The starting design was an antibody Fv set against the small subunit of exodeoxyribonuclease 7 from Dethiosulfovibrio. All structures and binding outcomes described here were computed, and none was measured.

Target sequence: MRFSEKMTLLEEIVHKLETEKLPLEDSLELFERGISLVSEAKGFLSEAEQRISMVTDKGQEPVILEGVTEDGGR

Starting design: VH: QVQLQESGPGLVAPSQSLSITCTVSGFSLTSYDVNWVRQPPGKGLEWLGMIRSGGSTYYNSALKSRLSISKDNSKSQVFLKMNSLHTDDTARYYCARDEDDNLLYWGQGTTVTVSS VL: DIVLTQSPASLSASVGETVTITCRASGNIYDWLAWYQQKQGKSPQLLVYYSRFLEDGVPSRFSGSGSGTQYSLKINSLQPDDFGSYYCQHYSRRSSTFGGGTKLEIK

This is the structural model for those sequences.
Amino acid sequence: MRFSEKMTLLEEIVHKLETEKLPLEDSLELFERGISLVSEAKGFLSEAEQRISMVTDKGQEPVILEGVTEDGGR
Amino acid sequence: QVQLQESGPGLVAPSQSLSITCTVSGFSLTSYDVNWVRQPPGKGLEWLGMIRSGGSTYYNSALKSRLSISKDNSKSQVFLKMNSLHTDDTARYYCARDEDDNLLYWGQGTTVTVSS
Amino acid sequence: DIVLTQSPASLSASVGETVTITCRASGNIYDWLAWYQQKQGKSPQLLVYYSRFLEDGVPSRFSGSGSGTQYSLKINSLQPDDFGSYYCQHYSRRSSTFGGGTKLEIK
């Protein structure tokens, strides 16, 4: 799942939890999915920050970043 | 590369138990959930259950009393057990890796025939 | 428990046509729906997730849509490689269910 898709899903989940009257089971399902998506998004941002730091520390030289992410590289 | 491979008994008599092993490679069972799905000949897909990376299990409610899913993380193996077999349990059995709650990676499946 | 009703059960179409397959849920599934293609003798392949996101490598002539209890898979400009069976799937963190399937055959 792409980062932009994760953000879209998070926005939709938050909107549903704030505005819809949901059965308890549905609310718990959405909340758990939201927490999982936040965790994945934080991991993706941490990988991106590390890549930016590598470029900054080495100036403008290209850096081949190893392609390991928490989201499995979709 | 991510791979899953099912191994089962082939032919089993009614009222006996079924045991199938899913052997995985290219990922850790401590990081990903695994699902079991079956398909009777000429019919559709039926979800059987899952085991989470942390070990929690969930089952198809219609089959829950007959199903047990377990795993051995160190051997990269997931196990499906089904008791009290009927001829209606004849199917191809798949394991699949859960990818953001979707089934992206599937094994080739193993056929189990329940017959006298 | 959610039940998914796919329609049609079978469909004949020609290369170049546009087809739509529908999936109706017995209750609100909040877009937690995927579409799979299965070719004869092969394992299912993921096409669409969260009702509308296209899996990497899937041709853009495939699209998913819907909300609430009504969902669709649309295939524009059918190619020979598109014939096979299609399944919708509702998934939650603790359970999953499949629709009955749609067999797409060449006319």

Binder residues carry the prefix H: (heavy chain) or L: (light chain), and residues without a prefix belong to the target. Numbering is sequential along each chain and follows no antibody scheme.

The light chain made most of the contacts with the largely helical target. In CDR-L1, L:Trp32 lay against a hydrophobic patch formed by Leu9, Ile13 and Leu30. CDR-L2 ran along the stretch from Arg2 to Glu12, while CDR-L3 met Glu29, Glu32 and Arg33. The heavy chain reached Met1 and Arg33 through two aspartates in CDR-H3. This design served as the first lead.

The first mutant was L:Tyr30Arg, in CDR-L1, where the tyrosine had rested against Leu22 and Asp26 and hydrogen-bonded to the latter. Predicted affinity fell. No reliable pose emerged, so contacts could not explain why an arginine near an acidic residue fared poorly in this background.

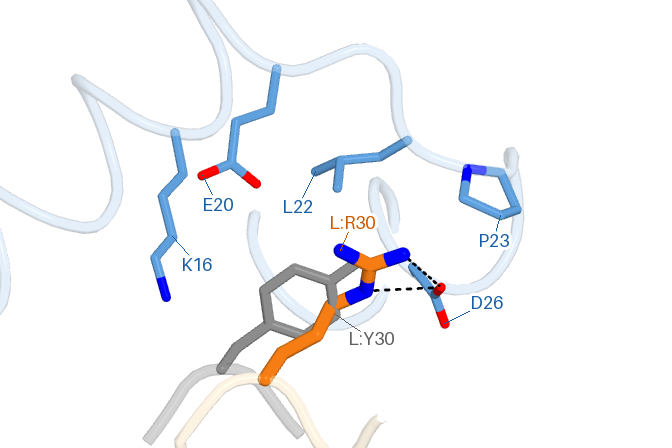
L:Tyr30Arg near Lys16, Glu20, Leu22 and Asp26, with the old side chain in gray, the new one in orange and target residues in blue. Dashes in these pictures mark polar contacts in a single prediction; the discussion ignores those that don't recur across predictions.

Next came H:Leu104Met + L:Phe53Val + L:Ser92Ala. The leucine had no stable contact, the CDR-L2 phenylalanine lay against Glu5 and Leu9, and the serine only grazed Glu29 and Arg33. Computed binding went down sharply. The complex could not be modelled with confidence. Losing the aromatic ring was a plausible cause, since it had made the most contact of the three.

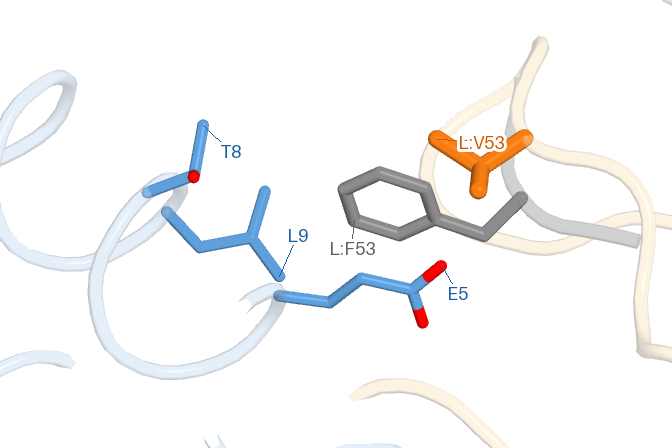
L:Phe53Val beside Glu5, Thr8 and Leu9.

L:Trp32Phe + L:Arg93Lys changed the tryptophan covering Leu9, Ile13, Leu30 and Arg33, along with a CDR-L3 arginine that lay along Glu29, Glu32 and Arg33 and formed a salt bridge to Glu32. Predicted affinity rose, and this became the current lead. Phenylalanine kept all but the Ile13 contact, while lysine kept the packing and a backbone hydrogen bond to Glu29 but lost the salt bridge. Smaller side chains may have fitted more easily, although the contacts showed no obvious gain.

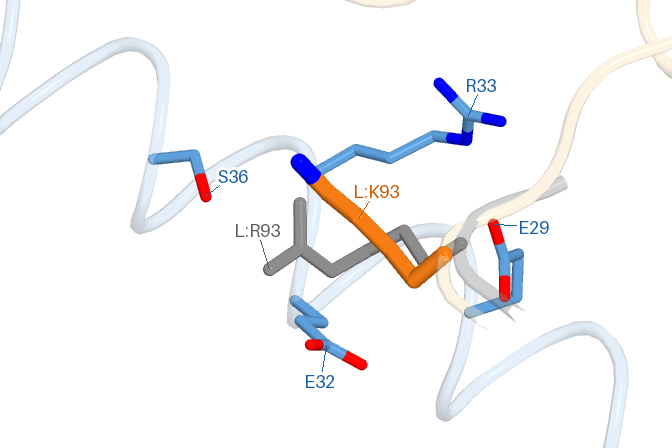
L:Arg93Lys beside Glu29, Glu32, Arg33 and Ser36.

In H:Asp101Glu + L:Asp31Phe + L:Tyr91Phe, the heavy-chain aspartate had been paired with Arg33, the light-chain aspartate sat near the like-charged Glu12, and the tyrosine held Arg33 by packing and a backbone hydrogen bond. Predicted affinity was much lower. The salt bridge and backbone bond survived, and L:Phe31 met Lys16, but neither position 101 nor 91 still packed against Arg33. H:Asp100 also lost its packing on Met1 and a salt bridge to Lys6, and L:Phe32 left Leu9, suggesting a general loosening.

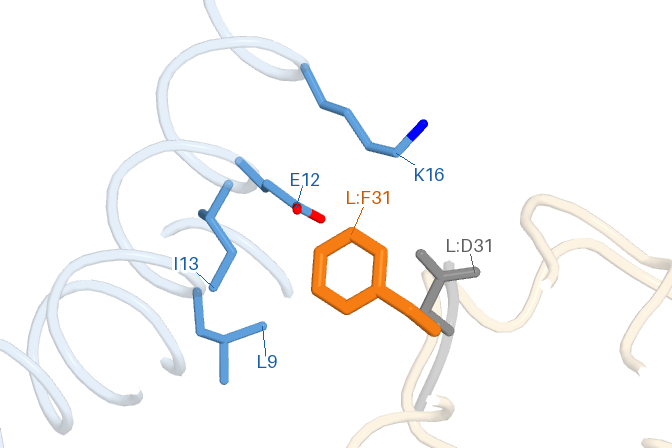
L:Asp31Phe near Leu9, Glu12, Ile13 and Lys16.

H:Asp101Gly + L:Tyr49Gln replaced that same partner of Arg33 and a framework tyrosine that touched Met1 and hydrogen-bonded to Glu5. Computed binding stayed about level, and the lead was retained. Glycine made no lasting contact, and glutamine kept only Met1. New links may have compensated: H:Arg52 paired with Glu32, and H:Asp100 formed a backbone hydrogen bond to Arg33 while giving up its packing on Met1.

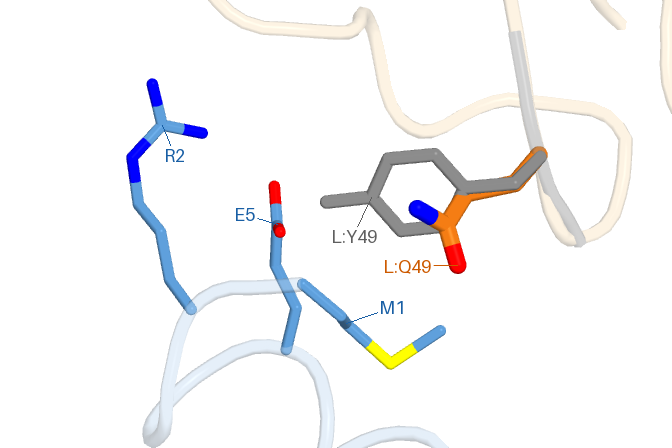
L:Tyr49Gln beside Met1, Arg2 and Glu5.

H:Asp101Tyr + L:Asp56Glu altered two acidic residues, salt-bridged to Arg33 and Arg2 respectively. Here predicted affinity fell. The tyrosine lay against Arg33 and hydrogen-bonded to Ser36, but the glutamate found no steady partner. Those gains probably did not repay the loss of two charge pairs at once.

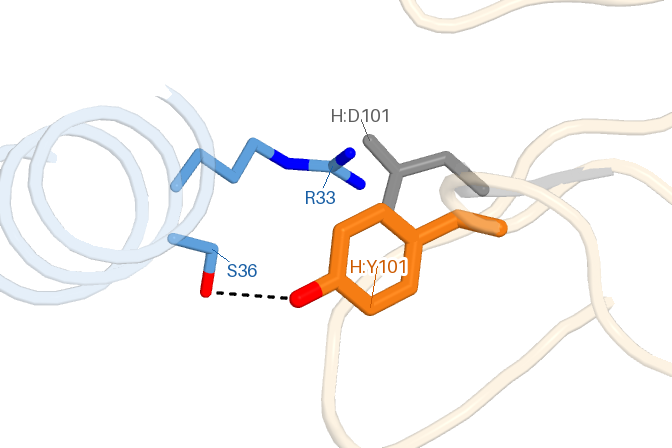
H:Asp101Tyr beside Arg33 and Ser36.

L:Ser92Arg replaced the CDR-L3 serine that had only brushed Glu29 and Arg33. Computed binding went up, making this the current lead. The arginine formed a salt bridge to Asp26 and lay along Glu29, while L:Phe32 picked up Ile13. A long, positive side chain apparently reached an acidic surface that serine was too short to use.

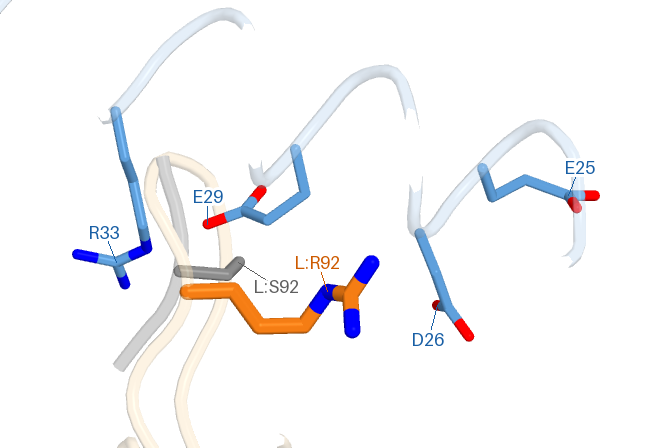
L:Ser92Arg near Glu25, Asp26, Glu29 and Arg33.

The mutant L:Tyr30His + L:Arg52Tyr + L:Lys93Tyr changed the tyrosine now spanning Lys16, Leu22 and Asp26, the CDR-L2 arginine paired with Glu12, and the lysine lying along Glu29, Glu32 and Arg33. Predicted affinity fell steeply. Histidine kept Asp26 and made a backbone hydrogen bond to Lys16, but lost Leu22. L:Tyr52 offered Glu12 only a neutral hydrogen bond, L:Tyr93 retained just its backbone bond, and L:Phe32 slipped off Leu9. Weaker charge pairing and reduced packing probably both contributed.

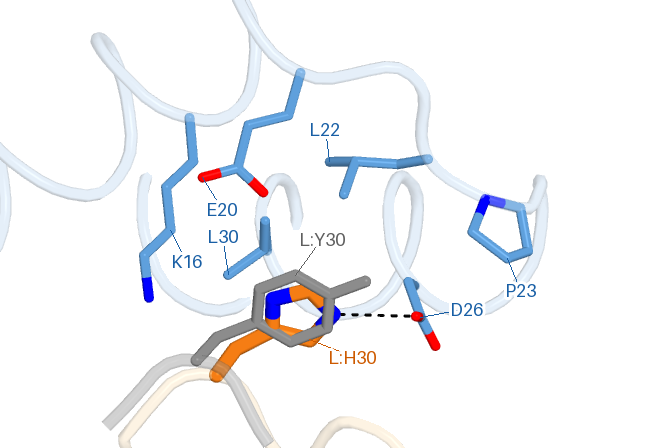
L:Tyr30His near Lys16, Glu20, Leu22 and Asp26.

L:Asn28Gln + L:Arg52Gly + L:Phe53Val involved an asparagine at the fringe of Glu20, the arginine on Glu12, and the phenylalanine now resting on Glu5 and Thr8. Computed binding went down by a wide margin. None of the new residues held a steady contact, and L:Asp31 lost a salt bridge to Lys16. Shortening two adjacent CDR-L2 side chains likely weakened the hold on the target's first helix.

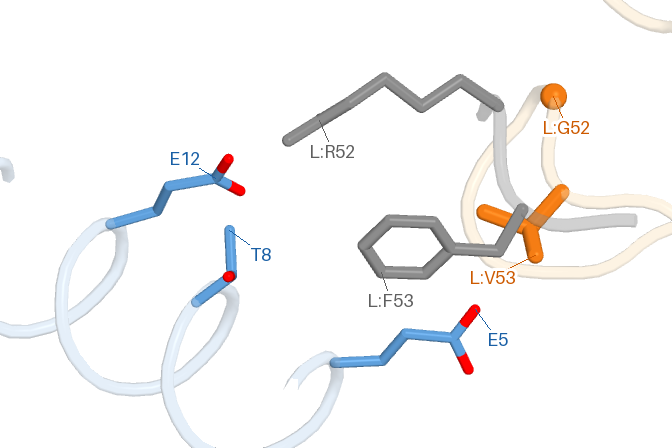
L:Phe53Val and L:Arg52Gly beside Glu5, Thr8 and Glu12.

Before H:Asp100Glu + H:Asp101Leu + L:Tyr49Leu, the first aspartate bound the Met1 backbone and Lys6, the second paired with Arg33, and the tyrosine held Met1 and Glu5. The mutant's predicted affinity was lower. Glutamate lost both favorable links yet stayed near the like-charged Glu40, and the leucines made only glancing contacts. A new hydrogen bond from L:Lys93 to Ser36 seemingly could not replace so many polar interactions.

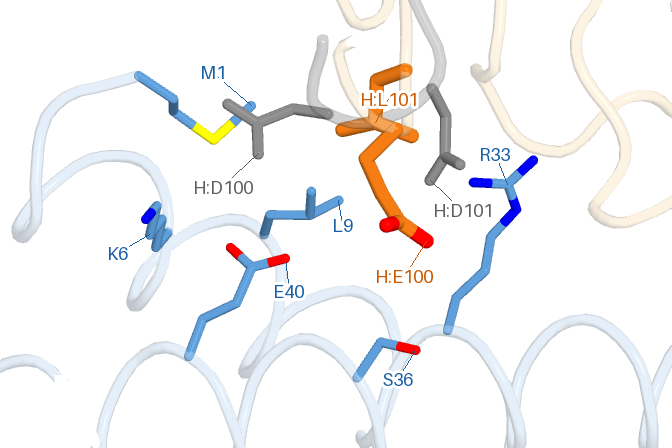
H:Asp100Glu and H:Asp101Leu near Met1, Lys6, Arg33 and Glu40.

H:Leu104Arg + L:Tyr30Arg + L:Asp31Asn changed a leucine with no stable contact, the tyrosine on Lys16, Leu22 and Asp26, and an aspartate paired with Lys16 but close to Glu12. Predicted affinity was higher, and this became the current lead. L:Arg30 preserved the packing and formed salt bridges to Glu20 and Asp26. Asparagine gave up the Lys16 pairing but removed the repulsion from Glu12, while H:Arg104 just reached Met1. Elsewhere, L:Arg92 added a salt bridge to Glu29, and L:Leu54 a backbone hydrogen bond to Arg2. Since L:Tyr30Arg alone had lowered computed binding in the starting design, its value apparently depended on the accompanying or earlier swaps.

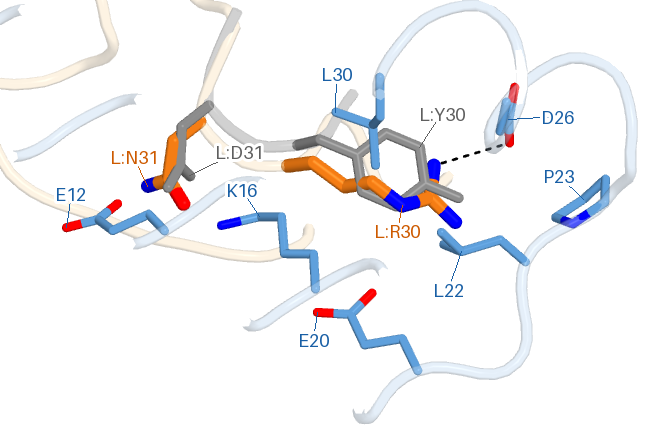
L:Tyr30Arg and L:Asp31Asn near Glu12, Lys16, Glu20, Leu22 and Asp26.

H:Glu99Gln neutralized a CDR-H3 residue with no steady target contact. Predicted affinity was essentially unchanged, so the swap was not kept. Glutamine also found no partner, suggesting that this charge mattered little by itself.

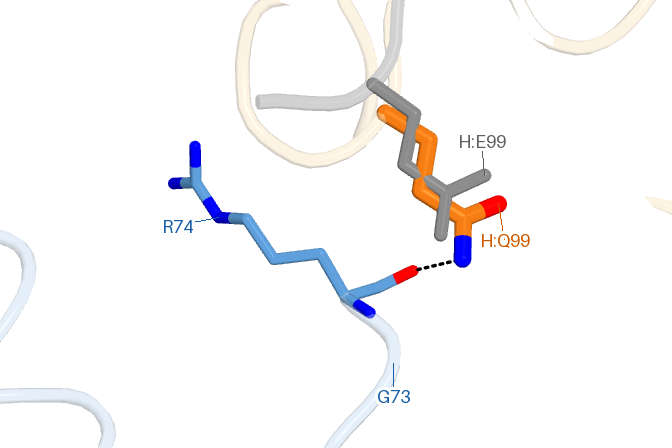
H:Glu99Gln near Gly73 and Arg74.

H:Asp33Asn + H:Asp98Glu + H:Glu99Gln combined that swap with one in CDR-H1 and another in CDR-H3, all at positions lacking stable contacts. Computed binding went up, and all three were carried forward in the current lead. The new residues made no steady contacts either, leaving the gain unexplained. Less negative charge facing an acidic target, or a change in loop shape, might have helped.

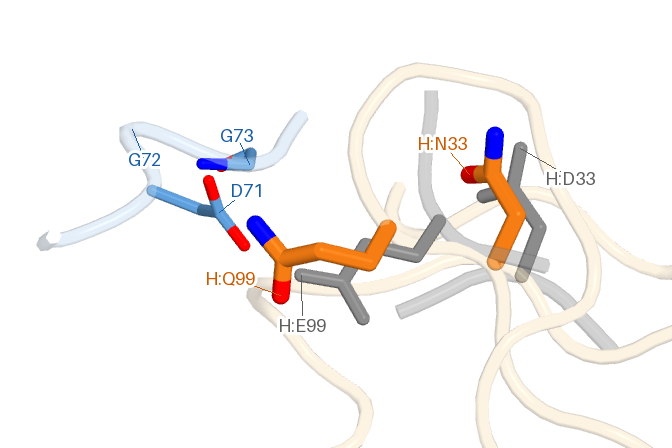
H:Glu99Gln and H:Asp33Asn near Asp71, Gly72 and Gly73.

H:Gln99Gly + L:Arg30Leu + L:Phe32Arg replaced the unengaged glutamine, the arginine bridging Glu20 and Asp26, and the phenylalanine on the hydrophobic patch. Predicted affinity fell heavily. Glycine remained out of contact, and leucine touched Asp26 and Leu30 but could form no salt bridges. L:Arg32 paired with Glu29 and left the patch. H:Asp100 traded Lys6 for Arg33, L:Tyr49 lost its packing on Glu5, and L:Tyr50 lost its hydrogen bond to Glu12. The likely problem was mismatched chemistry, with charge placed at a nonpolar site and removed from an acidic one.

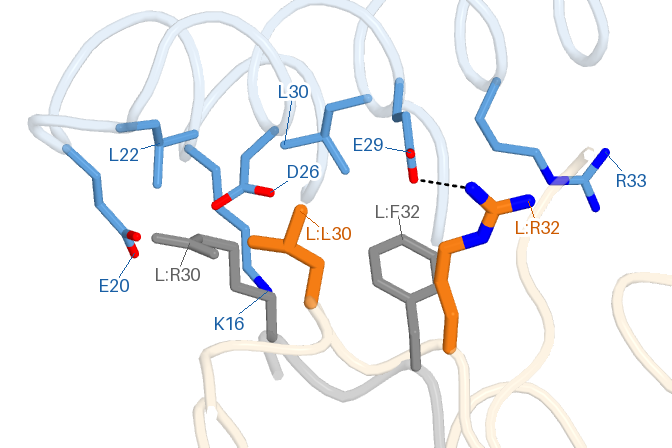
L:Arg30Leu and L:Phe32Arg near Glu20, Asp26, Glu29, Leu30 and Arg33.

H:Ser31Asp changed a CDR-H1 serine that had no lasting contact with the target. Computed binding hardly moved, and the lead stood. The aspartate was probably too distant for its charge to matter.

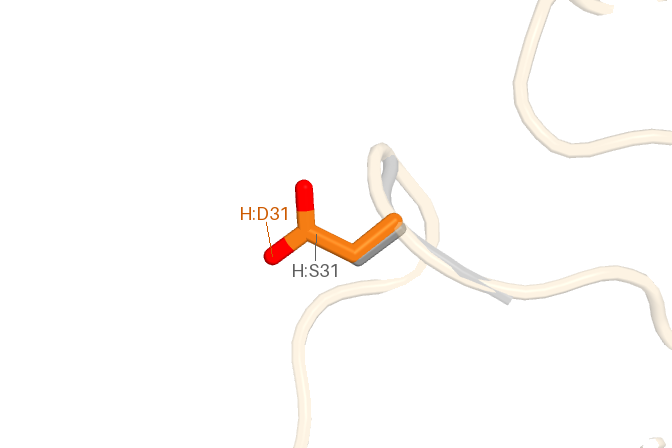
H:Ser31Asp, with no target residue close enough to be drawn.

L:Lys93Ile replaced the lysine that lay along Glu29, Glu32 and Arg33 and bonded to Glu29 through its backbone. Predicted affinity held steady, and lysine was retained. Isoleucine reproduced all these contacts, implying that packing counted for more than charge here.

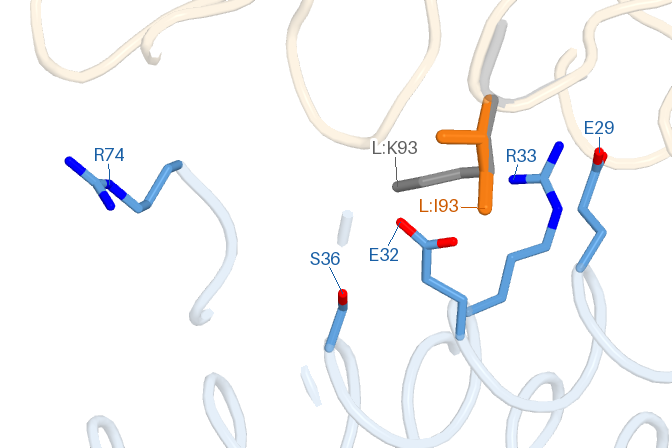
L:Lys93Ile near Glu29, Glu32, Arg33 and Ser36.

L:Arg52Lys + L:Asp56Glu altered the CDR-L2 partners of Glu12 and Arg2. Computed binding was about the same, and neither swap was adopted. Both salt bridges persisted, and L:Tyr50 gained a hydrogen bond to Lys16. Conserving the charges seemed sufficient in this background, although L:Glu56 had missed Arg2 in an earlier mutant.

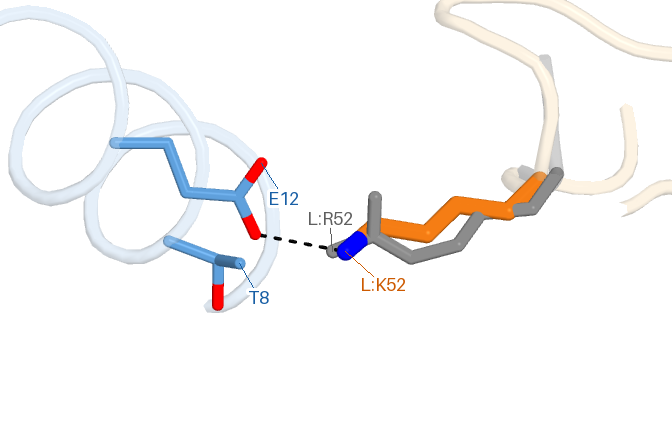
L:Arg52Lys beside Thr8 and Glu12.

The best design overall was therefore the lead reached with H:Asp33Asn + H:Asp98Glu + H:Glu99Gln, which also carried H:Leu104Arg + L:Tyr30Arg + L:Asp31Asn + L:Trp32Phe + L:Ser92Arg + L:Arg93Lys. Its predicted affinity was far higher than that of the starting design, and its interface was modelled with confidence.

Final design: VH: QVQLQESGPGLVAPSQSLSITCTVSGFSLTSYNVNWVRQPPGKGLEWLGMIRSGGSTYYNSALKSRLSISKDNSKSQVFLKMNSLHTDDTARYYCAREQDDNLRYWGQGTTVTVSS VL: DIVLTQSPASLSASVGETVTITCRASGNIRNFLAWYQQKQGKSPQLLVYYSRFLEDGVPSRFSGSGSGTQYSLKINSLQPDDFGSYYCQHYRKRSSTFGGGTKLEIK

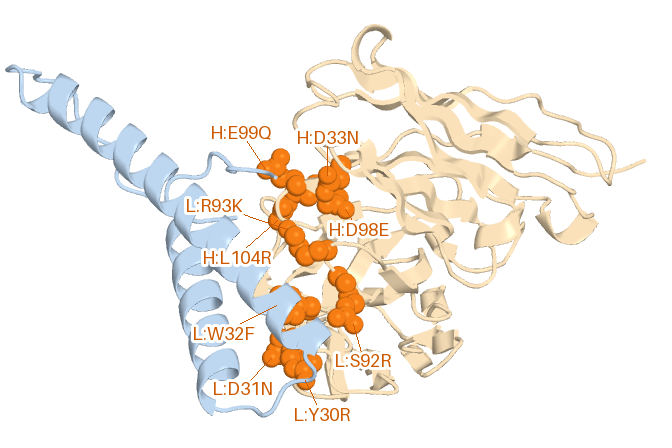
The final complex, with the target in pale blue, the binder in pale orange and side chains that differ from the start as orange spheres.

For this target, the predictions favored an aromatic contact on the hydrophobic patch, surrounded by complementary charges. L:Phe32 covered Leu9, Ile13 and Leu30, while arginines at L:30, L:92 and L:94 met Glu20, Asp26, Glu29 and Glu32. Only L:Ser92Arg raised computed binding as a single swap, and the arginine at L:30 depended on context. Along the first helix, the models favored arginine or lysine at L:52 for Glu12, an aromatic ring at L:53 and an acidic residue at L:56 for Arg2. Aspartate at H:100 suited Met1 and Lys6, and aspartate at H:101 suited Arg33, though the latter was dispensable in one mutant. Position L:93 accepted lysine or isoleucine.

The predictions argued against charge at L:32, valine at L:53, a neutral residue at L:52 and the loss of several salt bridges together. Each of these warnings came from combined swaps, so none fixed the cost of a single residue.